The binder covers a run of strands and the neighbouring loops on a DUF1616 domain-containing protein from Meiothermus, a surface that mixes hydrophobic and charged side chains. The binder is a nanobody, and both chains are numbered sequentially rather than by an antibody scheme. Every complex here is a model, and every binding outcome is a prediction drawn from such models.

Target: MRTLLILALIAGGVYFYAERFGLAVGYAPFTPVFYWNYSGEVRNQIRATGIRAFVKVTVSGELRQGSFEVEIRRAGQNNPGLVKRYQGRFSEEIRYPAEANLYDVIFRIKDARGQVRMDWVAARNEF

Starting nanobody: QVQLVESGGGLVQPGGSLRLSCAASGISIIGNVMGWYRQAPGKQRELVARSAIGVPPQYADSVKGRFTISRDNDKSTVYLQMNSLKPEDTAVYYCNIRWKEGDTNIVSNSWGQGTQVTVSS

At the start, the nanobody's CDR1 and CDR2 gather around target F30, while its R50 and R98 form salt bridges with target D119. CDR3 pairs backbone to backbone with target Q45 and R47, and framework W111 rests on target V121 and A123. Changes always refer to the nanobody and are made on the working design, the best so far.

Round 1 tries N105H/N109F in CDR3. N105 grazes target Q45, and N109 lightly touches target I46, V121 and A122. The predicted loss is large, and no reliable complex emerges. Either new ring could be responsible.

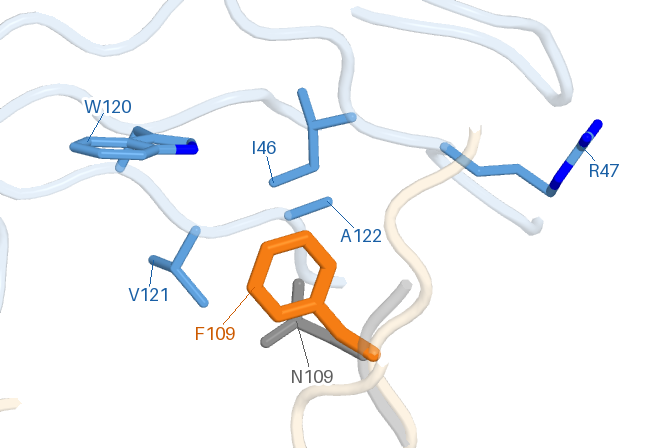
N109F overlaid on the earlier pose near target I46, V121 and A122, with the old side chain gray, the new one orange and the target blue. Here and below, any dashes link polar atoms that lie close in one sampled model; the description keeps to bonds found in a majority of the models.

Round 2, S108G/N109S, alters the same asparagine and its neighbour, which brushes target R47. Predicted affinity is far lower, with no dependable pose. Glycine may loosen the stretch of CDR3 that pairs with the target strand.

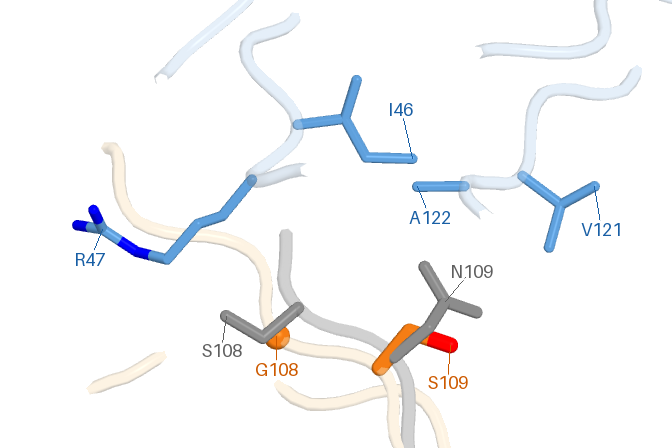
S108G/N109S overlaid on the earlier pose, with target I46, R47, V121 and A122.

Round 3 replaces those two lightly touching residues with S108G/N109P. This is predicted to impair binding severely, and the nanobody finds no clear placement. Proline restricts the backbone and lacks an amide hydrogen, though the shared glycine is equally suspect.

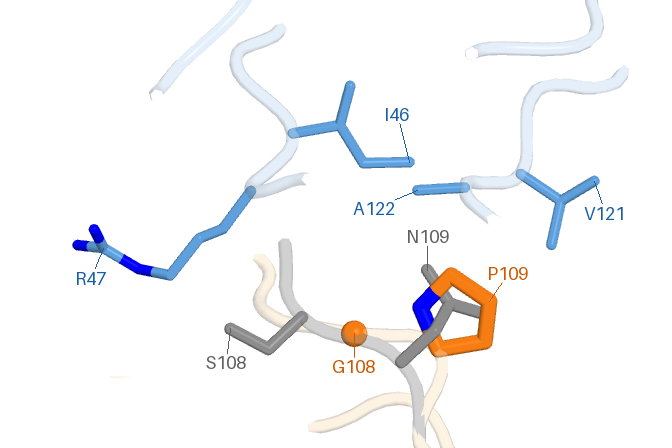
S108G/N109P overlaid on the earlier pose, with target I46, R47, V121 and A122.

In round 4, I106F/N109S changes N109 along with an isoleucine lying against target Q45 and L102. The modelled interaction gets much weaker and its geometry is uncertain. A ring may fit poorly where the branched side chain sat, but the serine clouds that reading.

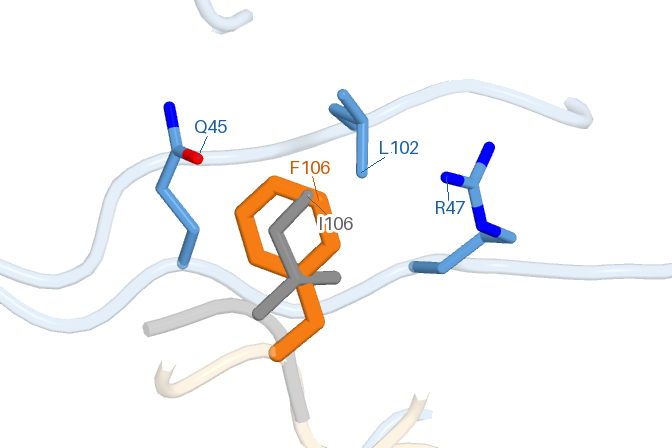
I106F beside target Q45, R47 and L102.

Round 5, E101G/S108Y, involves two residues facing target R47: E101 forms a salt bridge with it, and S108 skims it. A large predicted loss follows, without a trustworthy pose. Glycine cannot keep the charge pair, which is one plausible cause.

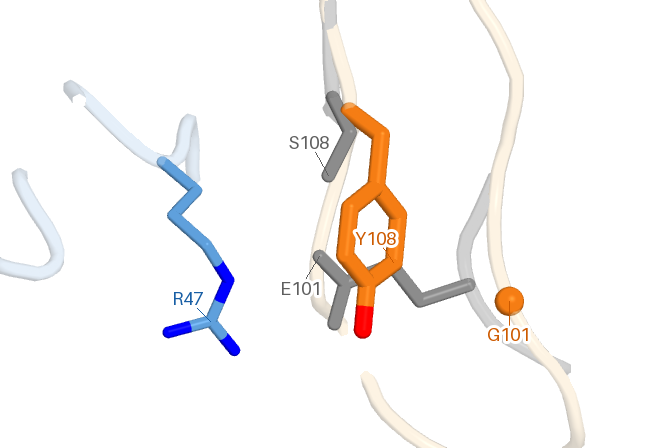
E101G/S108Y overlaid on the earlier pose at target R47.

Round 6 brings V55L/N109F. V55 in CDR2 sits against target Y27 and F30, while N109 has only its light contacts. Predicted affinity is far higher, and this becomes the working design. L55 keeps the same partners, and F109 packs against target I46, V121 and A122, probably covering that nonpolar patch better than a small amide can. Elsewhere, nanobody Q44 gains a hydrogen bond to target R95, and R50 gains one to the backbone of target P29. Since N109F also appeared in round 1, either N105H was harmful there or the phenylalanine needs the change at 55.

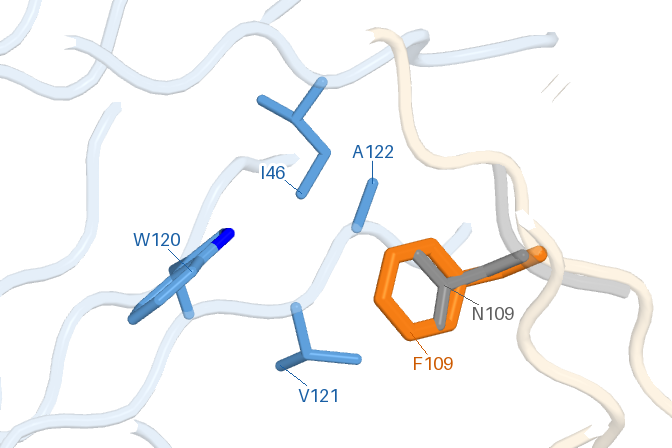
N109F among target I46, W120, V121 and A122.

Round 7 tests A52L/F109R, where A52 contacts target F30 and F109 covers the nonpolar patch. The modelled interaction weakens sharply, leaving no credible pose. Arginine would put a charge against hydrophobic side chains, and leucine may crowd F30.

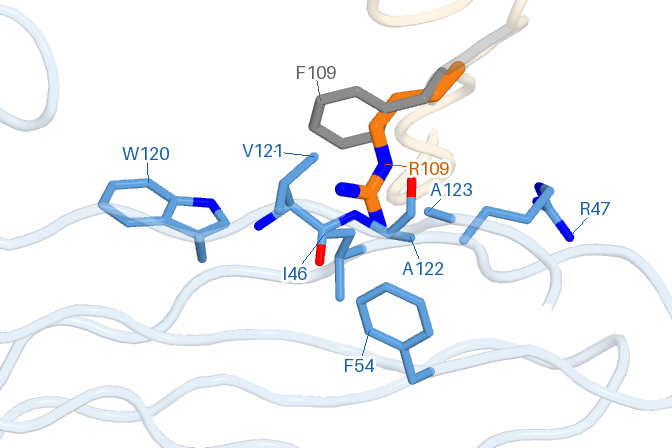
F109R overlaid on the earlier pose, with target I46, V121, A122 and their neighbours.

Round 8, R50W/R98Q, replaces the arginines paired with target D119. Both also contact target P29, and R98 hydrogen-bonds to the backbone of target W120. Binding is predicted to suffer greatly, and the complex is poorly defined. Neither replacement is positively charged, so the aspartate would lose its partners.

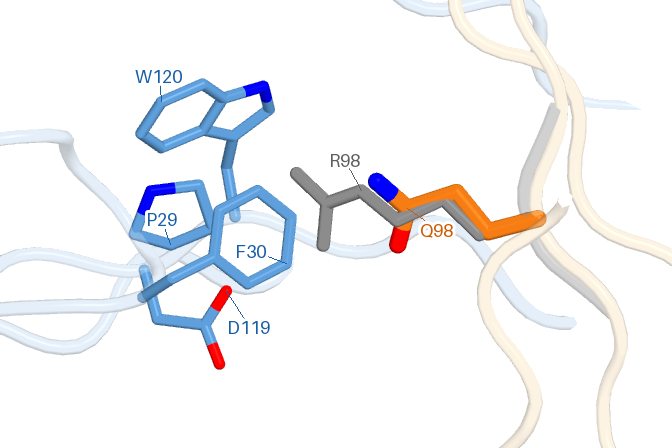
R98Q overlaid on the earlier pose, with target P29, F30, D119 and W120.

Round 9 combines S28T/F109D. S28 in CDR1 has no lasting target contact, whereas F109 lies on target I46, V121 and A122. The result is a large predicted loss with no settled pose. Aspartate seems the likelier cause, since burying a carboxylate on a nonpolar surface is costly.

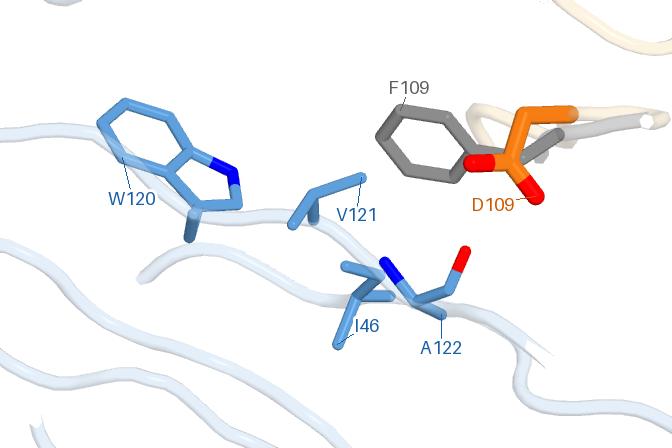
F109D overlaid on the earlier pose, with target I46, W120, V121 and A122.

In round 10, E101S/I106S alters the salt bridge partner of target R47 and the residue packed against target Q45 and L102. Predicted affinity drops steeply, and no reliable arrangement appears. The serines offer neither the charge nor the hydrophobic bulk, so CDR3 probably loses support at both places.

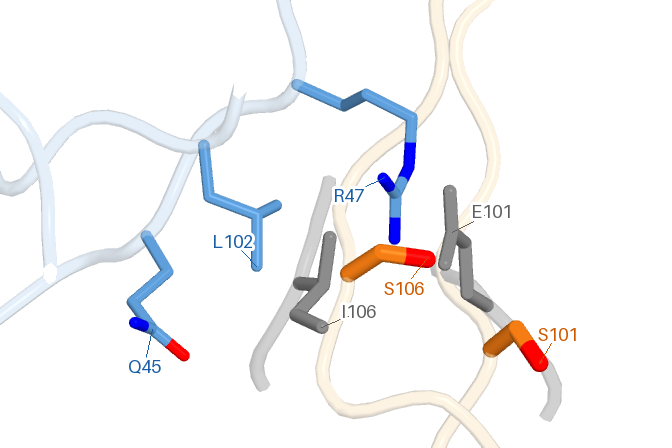
E101S/I106S overlaid on the earlier pose, with target Q45, R47 and L102.

Round 11 makes I30S/L55F. Nanobody I30 has no persistent contact, and L55 rests on target Y27 and F30. The pair is predicted to improve binding and is carried forward as the working design. S30 still makes no steady contact, but F55 reaches target T31 as well as both aromatics, and nanobody Q58 gains a hydrogen bond to the backbone of target P29. The broader ring is the likelier contributor, though an indirect effect of S30 remains possible.

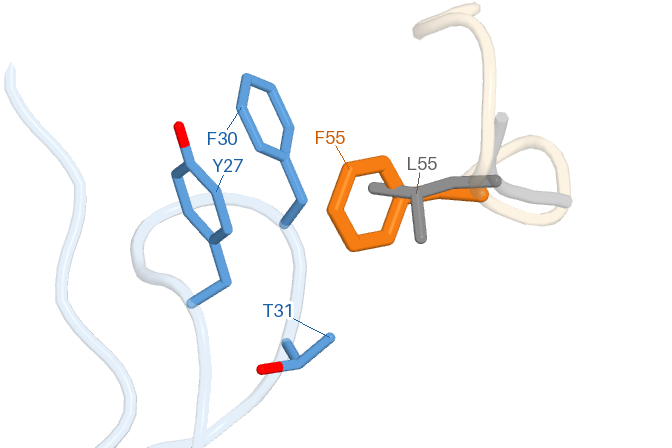
L55F beside target Y27, F30 and T31.

Round 12 is R50N/S108Q. R50 holds target D119 by charge and target P29 by packing and a backbone hydrogen bond, while S108 brushes target R47. The modelled interaction becomes much weaker. N50 makes no lasting contact, Q108 only grazes target R47 and T49, and nanobody R98 stops packing on P29. Asparagine is probably too short, as well as uncharged, to stand in for this arginine.

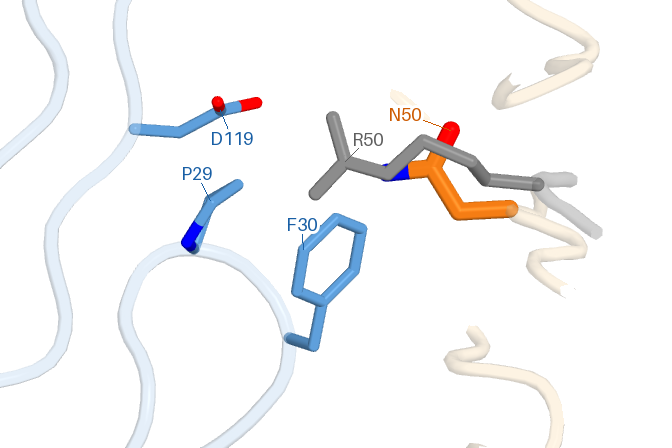
R50N with target P29, F30 and D119.

Round 13, F55I/Q58D, changes the ring spanning target Y27, F30 and T31 and the glutamine contacting target P29 and F30. Predicted affinity is much lower. I55 no longer reaches T31, D58 trades its loop contacts for a salt bridge with target R117, and nanobody R98 loses its packing on P29. The new charge pair apparently cannot make up for a looser hold on the loop.

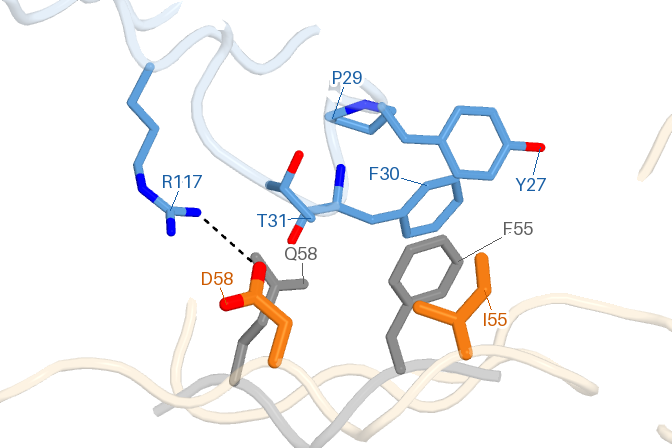
F55I/Q58D with target Y27, P29, F30, T31 and R117.

Round 14 introduces A52I/S108R at small residues that touch target F30 and, lightly, target R47. The predicted loss is large, with no convincing pose. Isoleucine may crowd F30, as suspected for leucine, and the new arginine could repel R47.

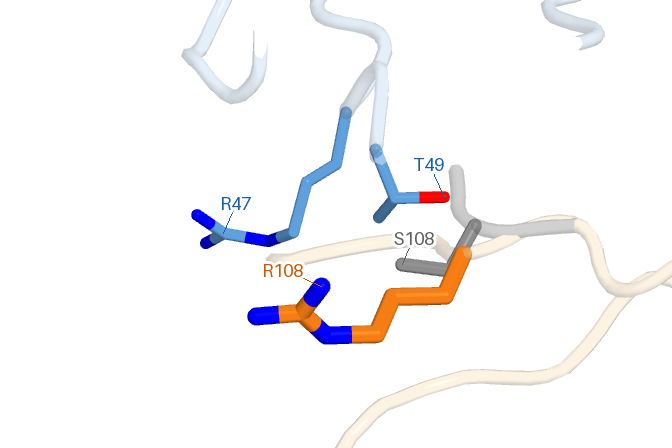
S108R overlaid on the earlier pose near target R47 and T49.

Round 15 tries N105Y/F109V, replacing the asparagine that skims target Q45 and the ring on the nonpolar patch. This is predicted to impair binding heavily. Y105 still only skims Q45, and V109 just touches target I46 and A122 while missing V121, although nanobody V107 now packs on I46. Valine is hydrophobic but seems too small to span the patch.

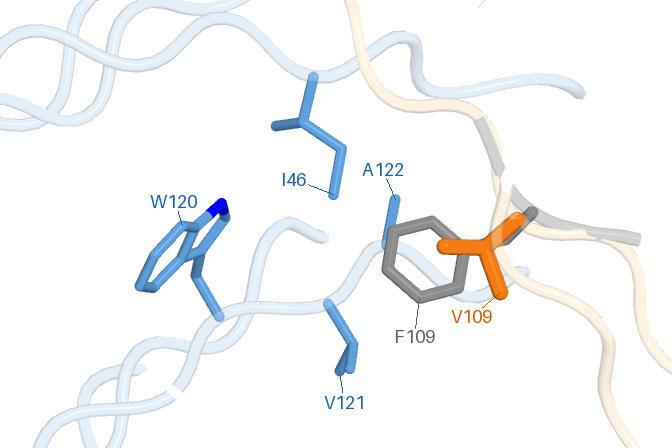
F109V among target I46, W120, V121 and A122.

Round 16, F55L/F109N, restores earlier residues in place of the rings on the target's F30 loop and I46 patch. Predicted affinity falls a long way. L55 loses target T31, and N109 holds only target A122, through packing and a backbone hydrogen bond. Nanobody Q58 also loses its hydrogen bond to target P29, and R98 its packing there. Broad nonpolar coverage appears to be worth more than the added polar bond.

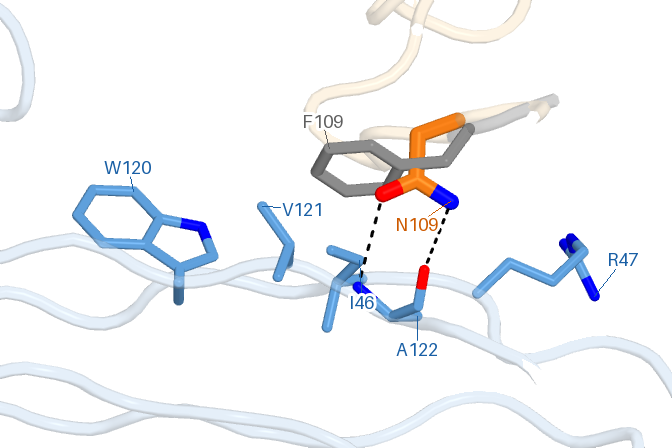
F109N with target I46, R47, W120, V121 and A122.

Round 17 applies E101W/I106W to the glutamate paired with target R47 and the isoleucine against target Q45 and L102. The modelled interaction gets far weaker, and the pose is unresolved. The salt bridge cannot survive, and the tryptophans may be too bulky for this part of CDR3.

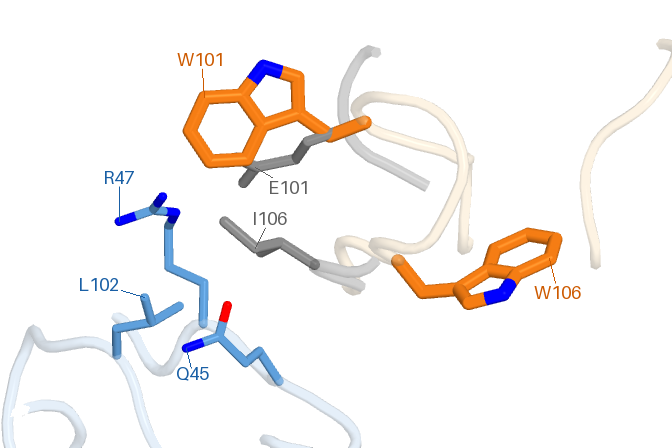
E101W/I106W overlaid on the earlier pose, with target Q45, R47 and L102.

In round 18, Q58N/S108F changes the glutamine on target P29 and F30 and the serine beside target R47. A large predicted loss results. N58 hydrogen-bonds to the backbone of F30 instead of P29. F108 packs on R47 and nanobody R45 on target F127, but nanobody E101 loses its salt bridge. The ring may disturb that charge pair, while the shorter amide gives up packing on F30.

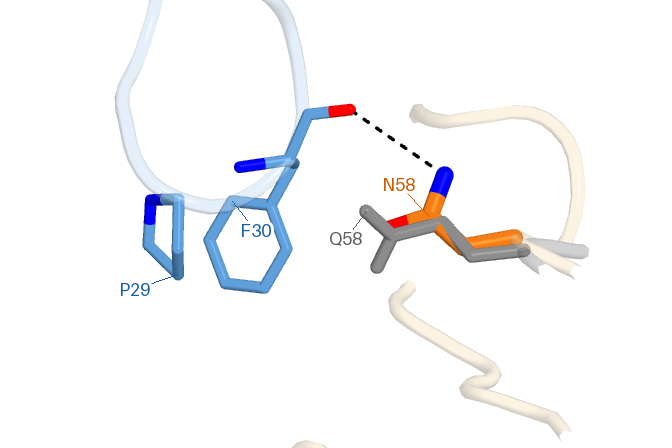
Q58N beside target P29 and F30.

The best design overall comes from round 11. It differs from the start by I30S/V55F/N109F, has a confidently modelled interface, and is predicted to bind far better.

Final nanobody: QVQLVESGGGLVQPGGSLRLSCAASGISISGNVMGWYRQAPGKQRELVARSAIGFPPQYADSVKGRFTISRDNDKSTVYLQMNSLKPEDTAVYYCNIRWKEGDTNIVSFSWGQGTQVTVSS

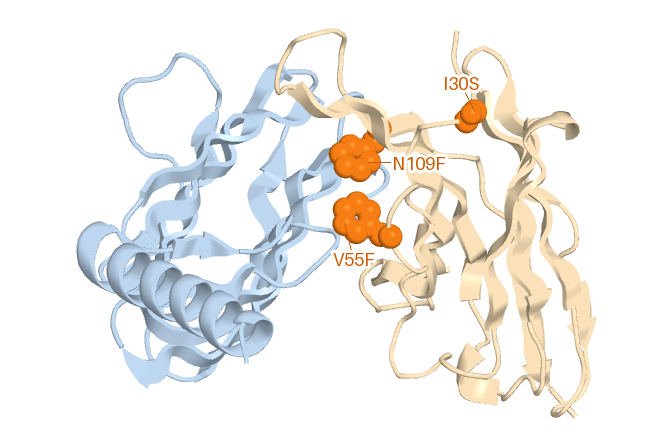
The final complex, with the target pale blue, the nanobody pale orange and the side chains that differ from the start as orange spheres.

For this target, the predictions favor phenylalanine at nanobody position 109, across target I46, V121 and A122, and at position 55, against target Y27, F30 and T31. Between these sites they favor keeping nanobody R50 and R98 on target D119, with a small residue at 52 and glutamine at 58 beside target F30. Along the target's Q45 to R47 strand, they favor an acidic E101, a branched hydrophobic I106, the backbone pairing of V107 and serine at 108. Framework W111 stays on target V121 and A123, although its importance is untested.

The modelled results argue against charged or small residues at 109, bulk at 52, removal of the salt bridges to target D119 or R47, and glycine or large side chains at 108. Because every change came paired with another, these preferences for single positions remain inferences.